An isoleucine stands out from a helix on the target, a response regulator receiver domain-containing protein from Flavobacteriaceae, with a phenylalanine on either side and acidic residues close by. The binder is a 68-residue minibinder that lays two helices against this surface.

Target sequence: MNEPKVFLVDDDFIFREVAEVMIKTSGLSTAVTHLENGLEAYNKLLELSETPLELPDVMLLDINMPVMNGWELLEELKMGPSNIRDQVQIHILTSSIAPEDLNLSKTYNFINGYITKPLTDADMEKLIFSLRSARSSSH

Starting binder sequence: MTPAERLARLRREYDRIMARLLRKKAEKDRLMAAAGGEVDRDRLRREYDPPFRAMIAQLLVIVDERAQ

This is the structural model for those sequences.
């Protein structure tokens, strides 16, 4: 009945469209919101923090974006309303394989995963399992 | 055609289109990274993006047919 709400935060239009196809095909969700940079995502999350039932269940977050990059967004979320960090599963989804980026991601205790592009069926299965486990087991 | 054979055909078609799309996306990304300026990047977008939109639309049709 209640499918997860998904934020796709990435400046690459084609990647977002492909990811949405994969999200639908996997059966994870049809409720996908496209956001083009960290600022757009931050403003939307801040708005929804006042109506927490409308917060997304998962955010797939690219690092390299114009205007506000993924690291800058994560810093804002660290300092912002805690209900965002508490309710939104955040998975980094990036082309970076640099050890520095992986290590930096581990300094944020509210990140739920680090996925290297391209997004695979195996990645989708892990996301489905993570979201279903968190949502189902809470009862 | 049996339902199982239909689903197998749809899966093969999906896989073929997705693989082609991902290869073309990697090609565009490589060319975009090498582009000398916004005029060249705009040209690449005009050349590559309409075929991407067409392939994405095709994939969505296949997804809908598989759900039946």
């Amino acid at each position: 009945m209640n499918e997860p709400k998904v934020f796709l935060v990435d400046d690459d239009f084609i990647f977002r469209e492909v990811a949405e196809v994969m999200i639908k095909t996997s059966g994870l969700s049809t409720a996908v919101t496209h956001l083009e940079n960290g600022l757009e995502a931050y403003n939307k999350l801040l708005e929804l923090s006042e109506t927490p039932l409308e917060l997304p269940d998962v955010m797939l977050l690219d690092i390299n974006m114009p205007v506000m990059n993924g690291w800058e967004l994560l810093e804002e979320l660290k300092m912002g309303p805690s209900n965002i960090r508490d309710q939104v599963q955040i998975h980094i989804l990036t082309s970076s394989i640099a050890p520095e980026d992986l290590n930096l991601s581990k300094t944020y205790n509210f990140i739920n995963g680090y996925i290297t592009k391209p997004l695979t069926d195996a990645d989708m299965e892990k996301l489905i399992f993570s979201l279903r486990s968190a949502r189902s087991s809470s009862h | 055609m049996t339902p199982a054979e239909r689903l197998a055909r749809l899966r093969r078609e999906y896989d073929r289109i997705m693989a082609r799309l991902l290869r073309k996306k990697a090609e565009k990304d490589r060319l975009m990274a090498a582009a000398g300026g916004e005029v060249d990047r705009d040209r690449l977008r005009r050349e590559y993006d309409p075929p991407f939109r067409a392939m994405i639309a095709q994939l969505l049709v296949i997804v809908d047919e598989r759900a039946q």

That isoleucine is target I14, and binder K25 and F52 both lean on it. Farther along, target V18 meets binder M18 and L21, while target V21 meets binder Y14, L59 and L60. All structures and outcomes here are computed estimates of interface quality, and none has been checked by experiment.

## Mutant 1: D49S

Binder D49, on helix 2, only grazes target I14. With serine there, the design scores below the start, and the aspartate stays. The mutant cannot be placed reliably on the target, a loss that so faint a contact does not explain.

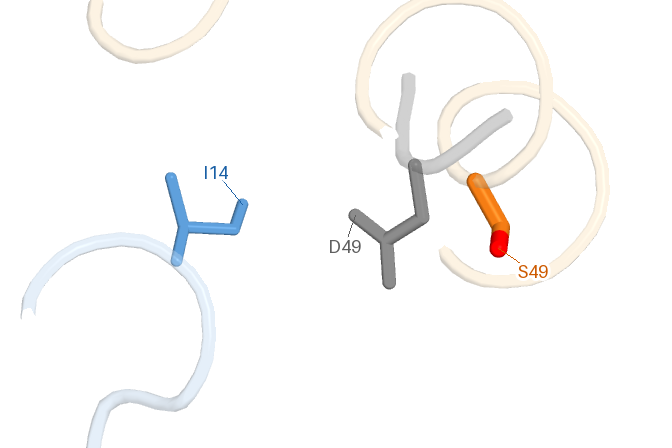
Binder D49S beside target I14, with the old side chain in gray, the new one in orange and target residues in blue. These views use one predicted model apiece and draw its polar contacts as dashes; the description keeps to bonds found in a majority of the models.

## Mutant 2: I56K

Lysine replaces binder I56, which rests against target E17 from helix 2. This mutant also scores below the start and is dropped. Its position on the target is uncertain. Although lysine could in principle pair with glutamate, this spot probably needs compact nonpolar packing more than a charge.

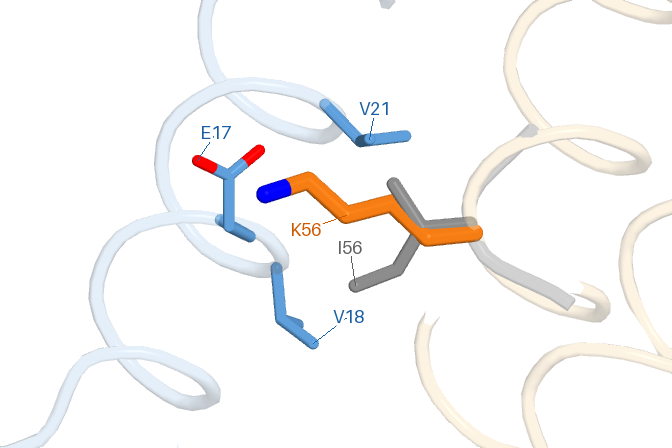
Binder I56K, laid onto the earlier design's pose, with target E17, V18 and V21.

## Mutant 3: L60R

Binder L60, a turn farther along helix 2, lies against target V21. Arginine in its place scores above the start, making this the best design so far. R60 forms salt bridges with target E17 and E20. Its long, positively charged side chain seems to gain more from these acids than leucine does from the valine.

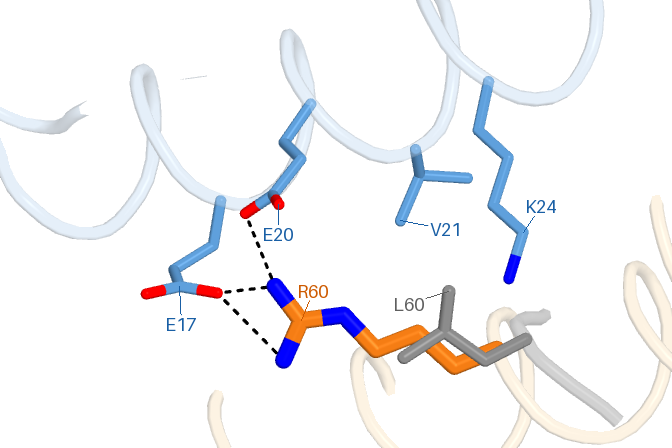
Binder L60R with target E17, E20, V21 and K24.

## Mutant 4: K25N

On helix 1, binder K25 makes a salt bridge with target D12 and lies across I14. Asparagine scores far below the best design so far, so lysine remains. No dependable binding arrangement emerges, plausibly because a short, neutral side chain offers neither the charge for D12 nor the hydrocarbon stretch for I14.

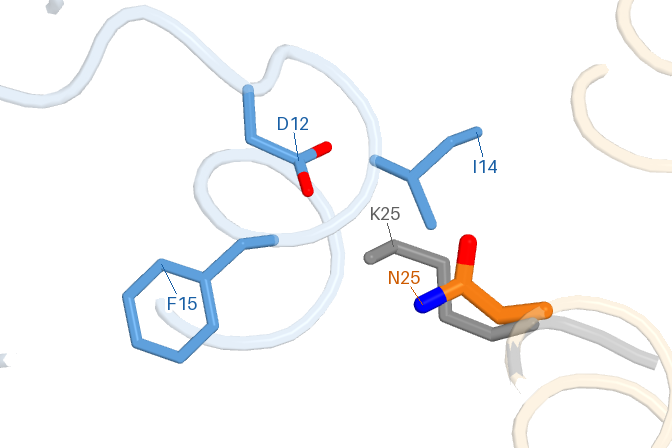
Binder K25N with target D12, I14 and F15.

## Mutant 5: F52R

The ring of binder F52, on helix 2, presses against target I14 and is here exchanged for arginine. The result scores far below the best design so far and is set aside. The model finds no convincing placement. A charged group is likely a poor cover for a nonpolar isoleucine.

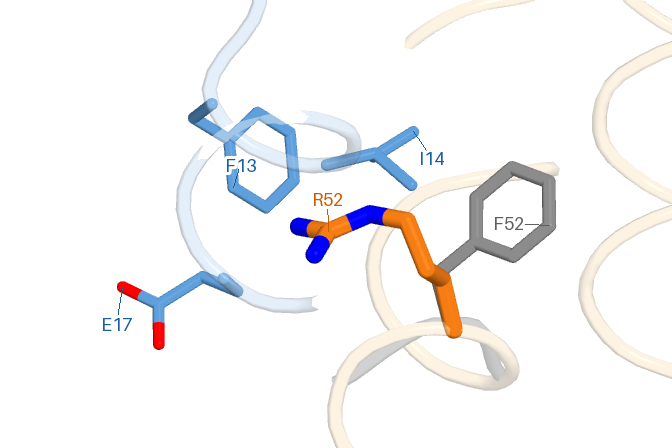
Binder F52R, laid onto the earlier design's pose, with target F13, I14 and E17.

## Mutant 6: D49V

This substitution puts valine at binder D49, at the fringe of target I14. Scoring far below the best design so far, it is not kept. The complex is too uncertain to show new contacts. Valine's modest helix propensity may contribute, as may the loss of the negative charge.

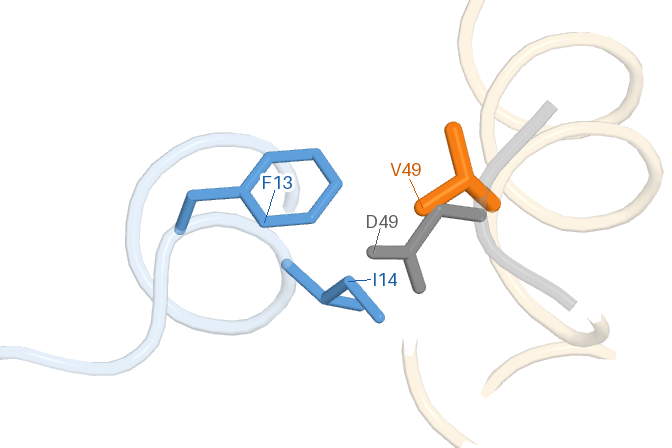
Binder D49V with target F13 and I14.

## Mutant 7: R66M

Near the end of helix 2, binder R66 just brushes target T25. With methionine there, the mutant scores far above the best design so far, and R66M is carried forward alongside L60R. M66 touches T25 just as lightly, so the contacts do not account for the gain. An effect on the binder's own helices is possible.

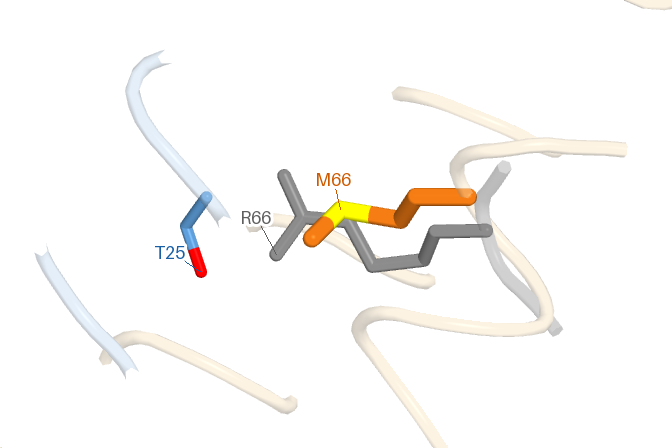
Binder R66M with target T25.

## Mutant 8: K25W

Tryptophan takes the place of binder K25, the partner of target D12 and I14. It scores far below the best design so far and is discarded. W25 settles against target F15, giving up both the salt bridge and the I14 contact. Binder D29 also no longer sits near the like-charged target D12, but any relief is evidently too small. Together with K25N, this suggests that the position needs lysine's charge and reach.

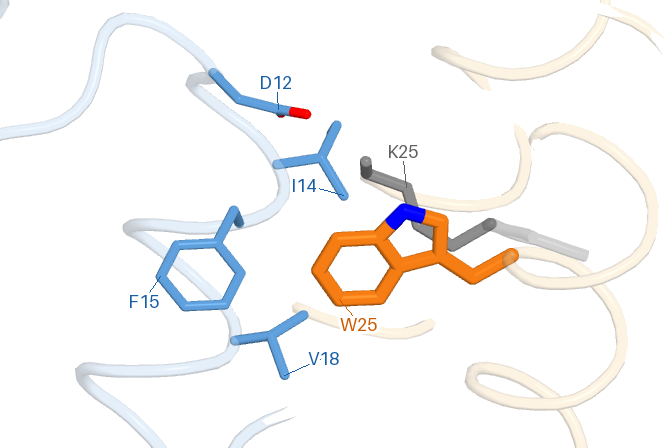
Binder K25W with target D12, I14, F15 and V18.

## Mutant 9: R60L

Binder R60, which bridges target E17 and E20, reverts to leucine with M66 now present. The reversion scores below the best design so far, and arginine stays. Leucine regains target V21 but loses the salt bridges, again implying that charge pairing is worth more here.

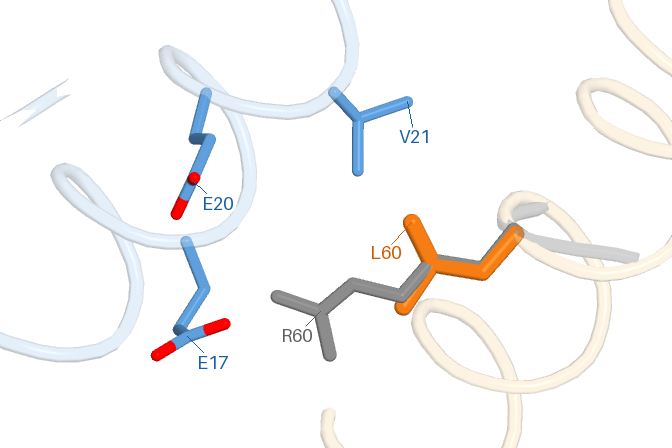
Binder R60L with target E17, E20 and V21.

## Mutant 10: R53L

Binder R53, on helix 2, sits against target F13. Changing it to leucine gives a mutant that scores above the best design so far and takes over that role. L53 contacts both F13 and I14 of the target, and binder D49 now rests properly against I14 too. A nonpolar side chain probably suits this hydrophobic patch better than an arginine with no salt bridge to the target.

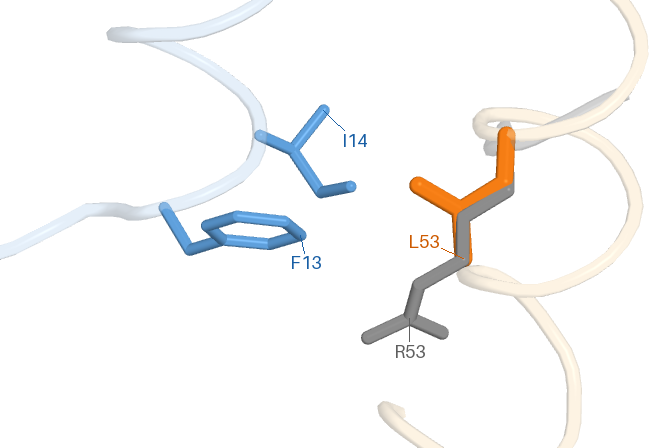
Binder R53L with target F13 and I14.

## Mutant 11: L21M

Methionine replaces binder L21, which meets target V18 from helix 1. This scores below the best design so far, so leucine is retained. M21 still meets V18, leaving the contacts no guide to the difference. The more flexible methionine may fill the space less snugly.

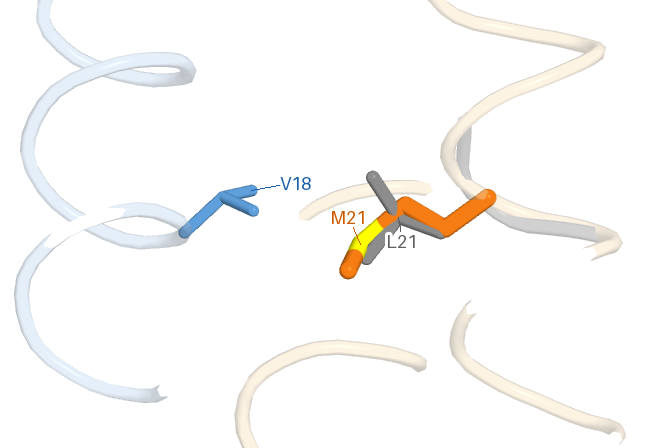
Binder L21M with target V18.

## Mutant 12: F52W

Binder F52, lying on target I14, grows to tryptophan. The larger ring scores far below the best design so far and goes no further. As with arginine, the binder's placement becomes unreliable. Both replacements are longer and more polar than phenylalanine, which hints at a tight nonpolar space.

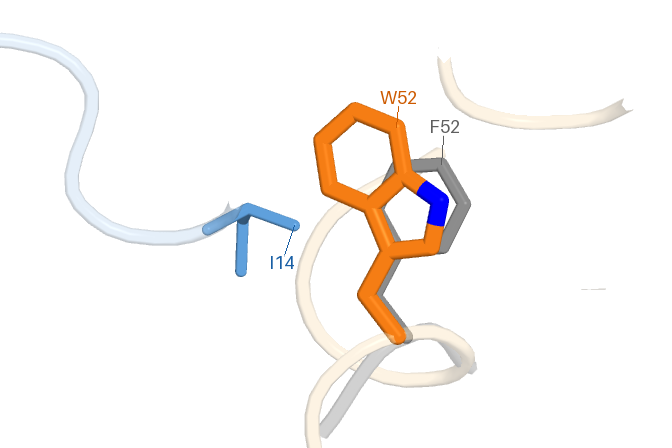
Binder F52W, laid onto the earlier design's pose, with target I14.

## Mutant 13: I56V

Binder I56, now touching target V18 as well as E17, is trimmed to valine. The mutant scores below the best design so far, and isoleucine stays. V56 keeps E17 but loses V18, while binder R60 picks up a contact with target V21. Taken with I56K, this suggests a need for a nonpolar side chain large enough to reach V18.

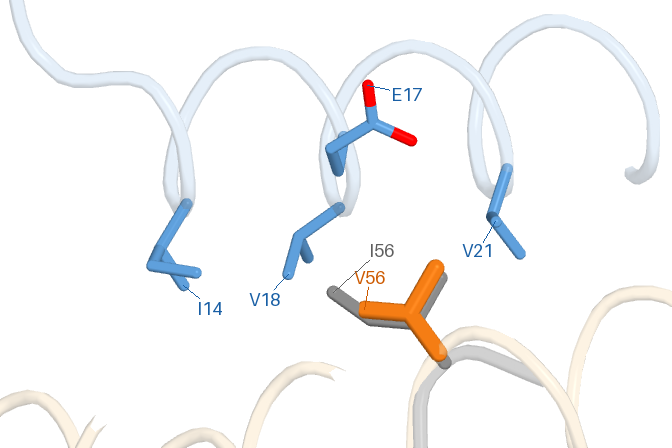
Binder I56V with target I14, E17, V18 and V21.

## Mutant 14: D49E

Glutamate lengthens binder D49, currently against target I14, while preserving its charge. It scores below the best design so far and is not adopted. E49 only skims target F13, and binder L53 loses I14, although binder K25 gains target F15. Since serine, valine and glutamate all fall short, aspartate's combination of size and charge seems to matter.

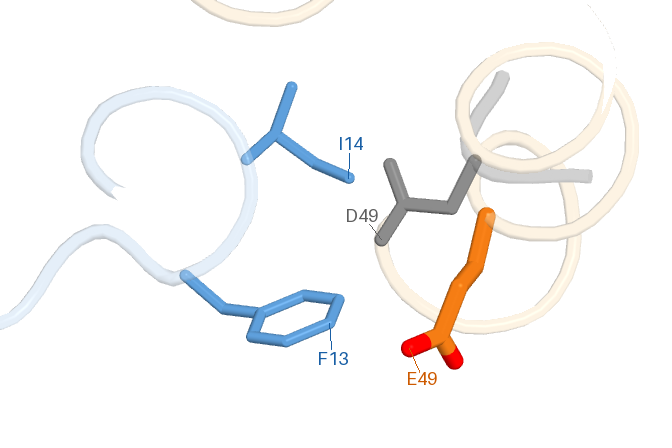
Binder D49E with target F13 and I14.

## Mutant 15: E38D

Binder E38, on helix 2, has no lasting contact with the target. With aspartate there, the mutant scores about level with the best design so far, which keeps its glutamate. D38 does not engage the target either, the likely reason that so little changes.

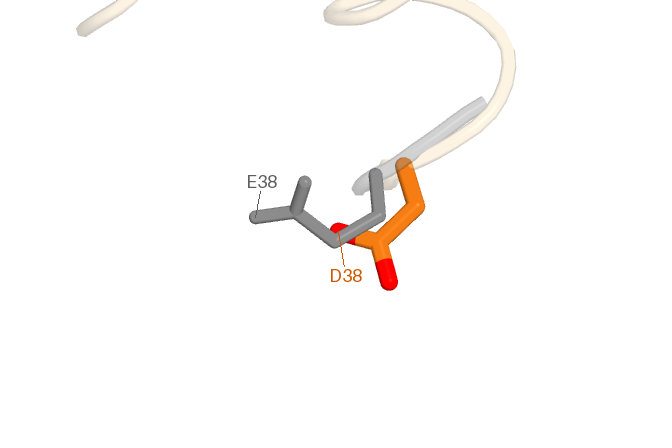
Binder E38D, with no target residue near enough to be drawn.

## Mutant 16: D29R

Binder D29, on helix 1, lies close to the similarly negative target D12, and arginine reverses its charge. The mutant scores far below the best design so far, so aspartate remains. No trustworthy complex is predicted. Simple charge matching would suggest a gain, and the contacts leave the loss unexplained.

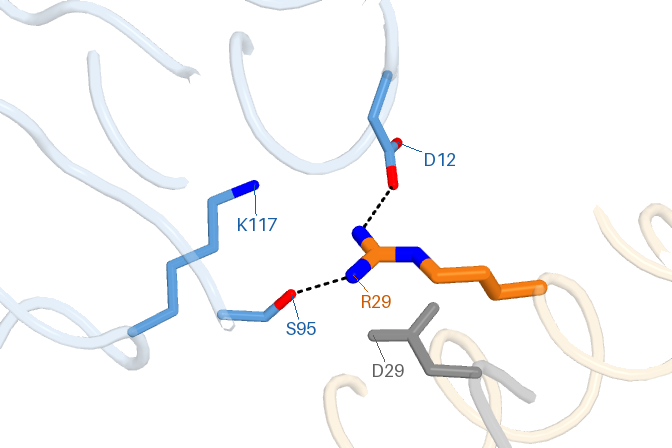
Binder D29R with target D12, S95 and K117.

## The final design

The best design overall is mutant 10, which carries R53L, L60R and R66M. It scores far above the start, and its interface is predicted with confidence.

Final binder sequence: MTPAERLARLRREYDRIMARLLRKKAEKDRLMAAAGGEVDRDRLRREYDPPFLAMIAQLRVIVDEMAQ

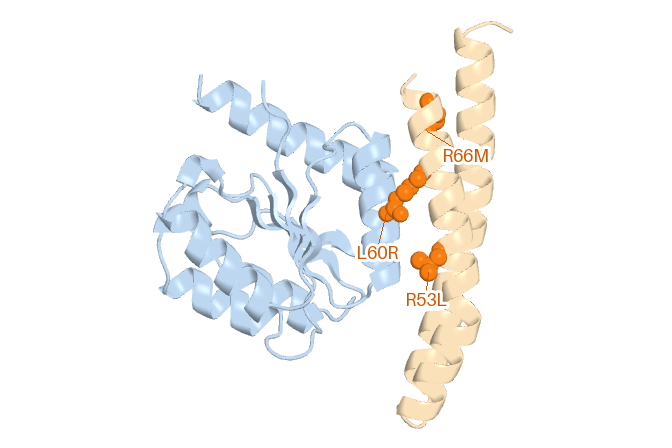
The whole final complex, with the target in pale blue, the binder in pale orange and the side chains changed by R53L, L60R and R66M as orange spheres.

## What this target wants

The predictions favor closely fitted nonpolar side chains along the target helix. On the binder, that means phenylalanine at 52 for target I14, leucine at 53 for F13 and I14, isoleucine at 56 for E17 and V18, and leucine at 21 for V18. Binder Y14, M18 and V63 extend this surface over target V18, V21 and T25, though no mutant tests them.

At the acidic margins, the predictions favor long, positive side chains: binder K25 for target D12, and binder R60 for target E17 and E20. Binder R11, also untested, pairs with target D121. Methionine at binder position 66 and aspartates at 29 and 49 are preferred to the alternatives tried, for reasons the contacts reveal only partly or not at all.

The changes to avoid, by these predictions, are charging binder positions 52 or 56, enlarging F52, shortening I56 and replacing K25. Even conservative swaps such as L21M and D49E lower the computed quality of the interface, and a nearby target acid is not enough to justify a positive residue, as I56K and D29R show.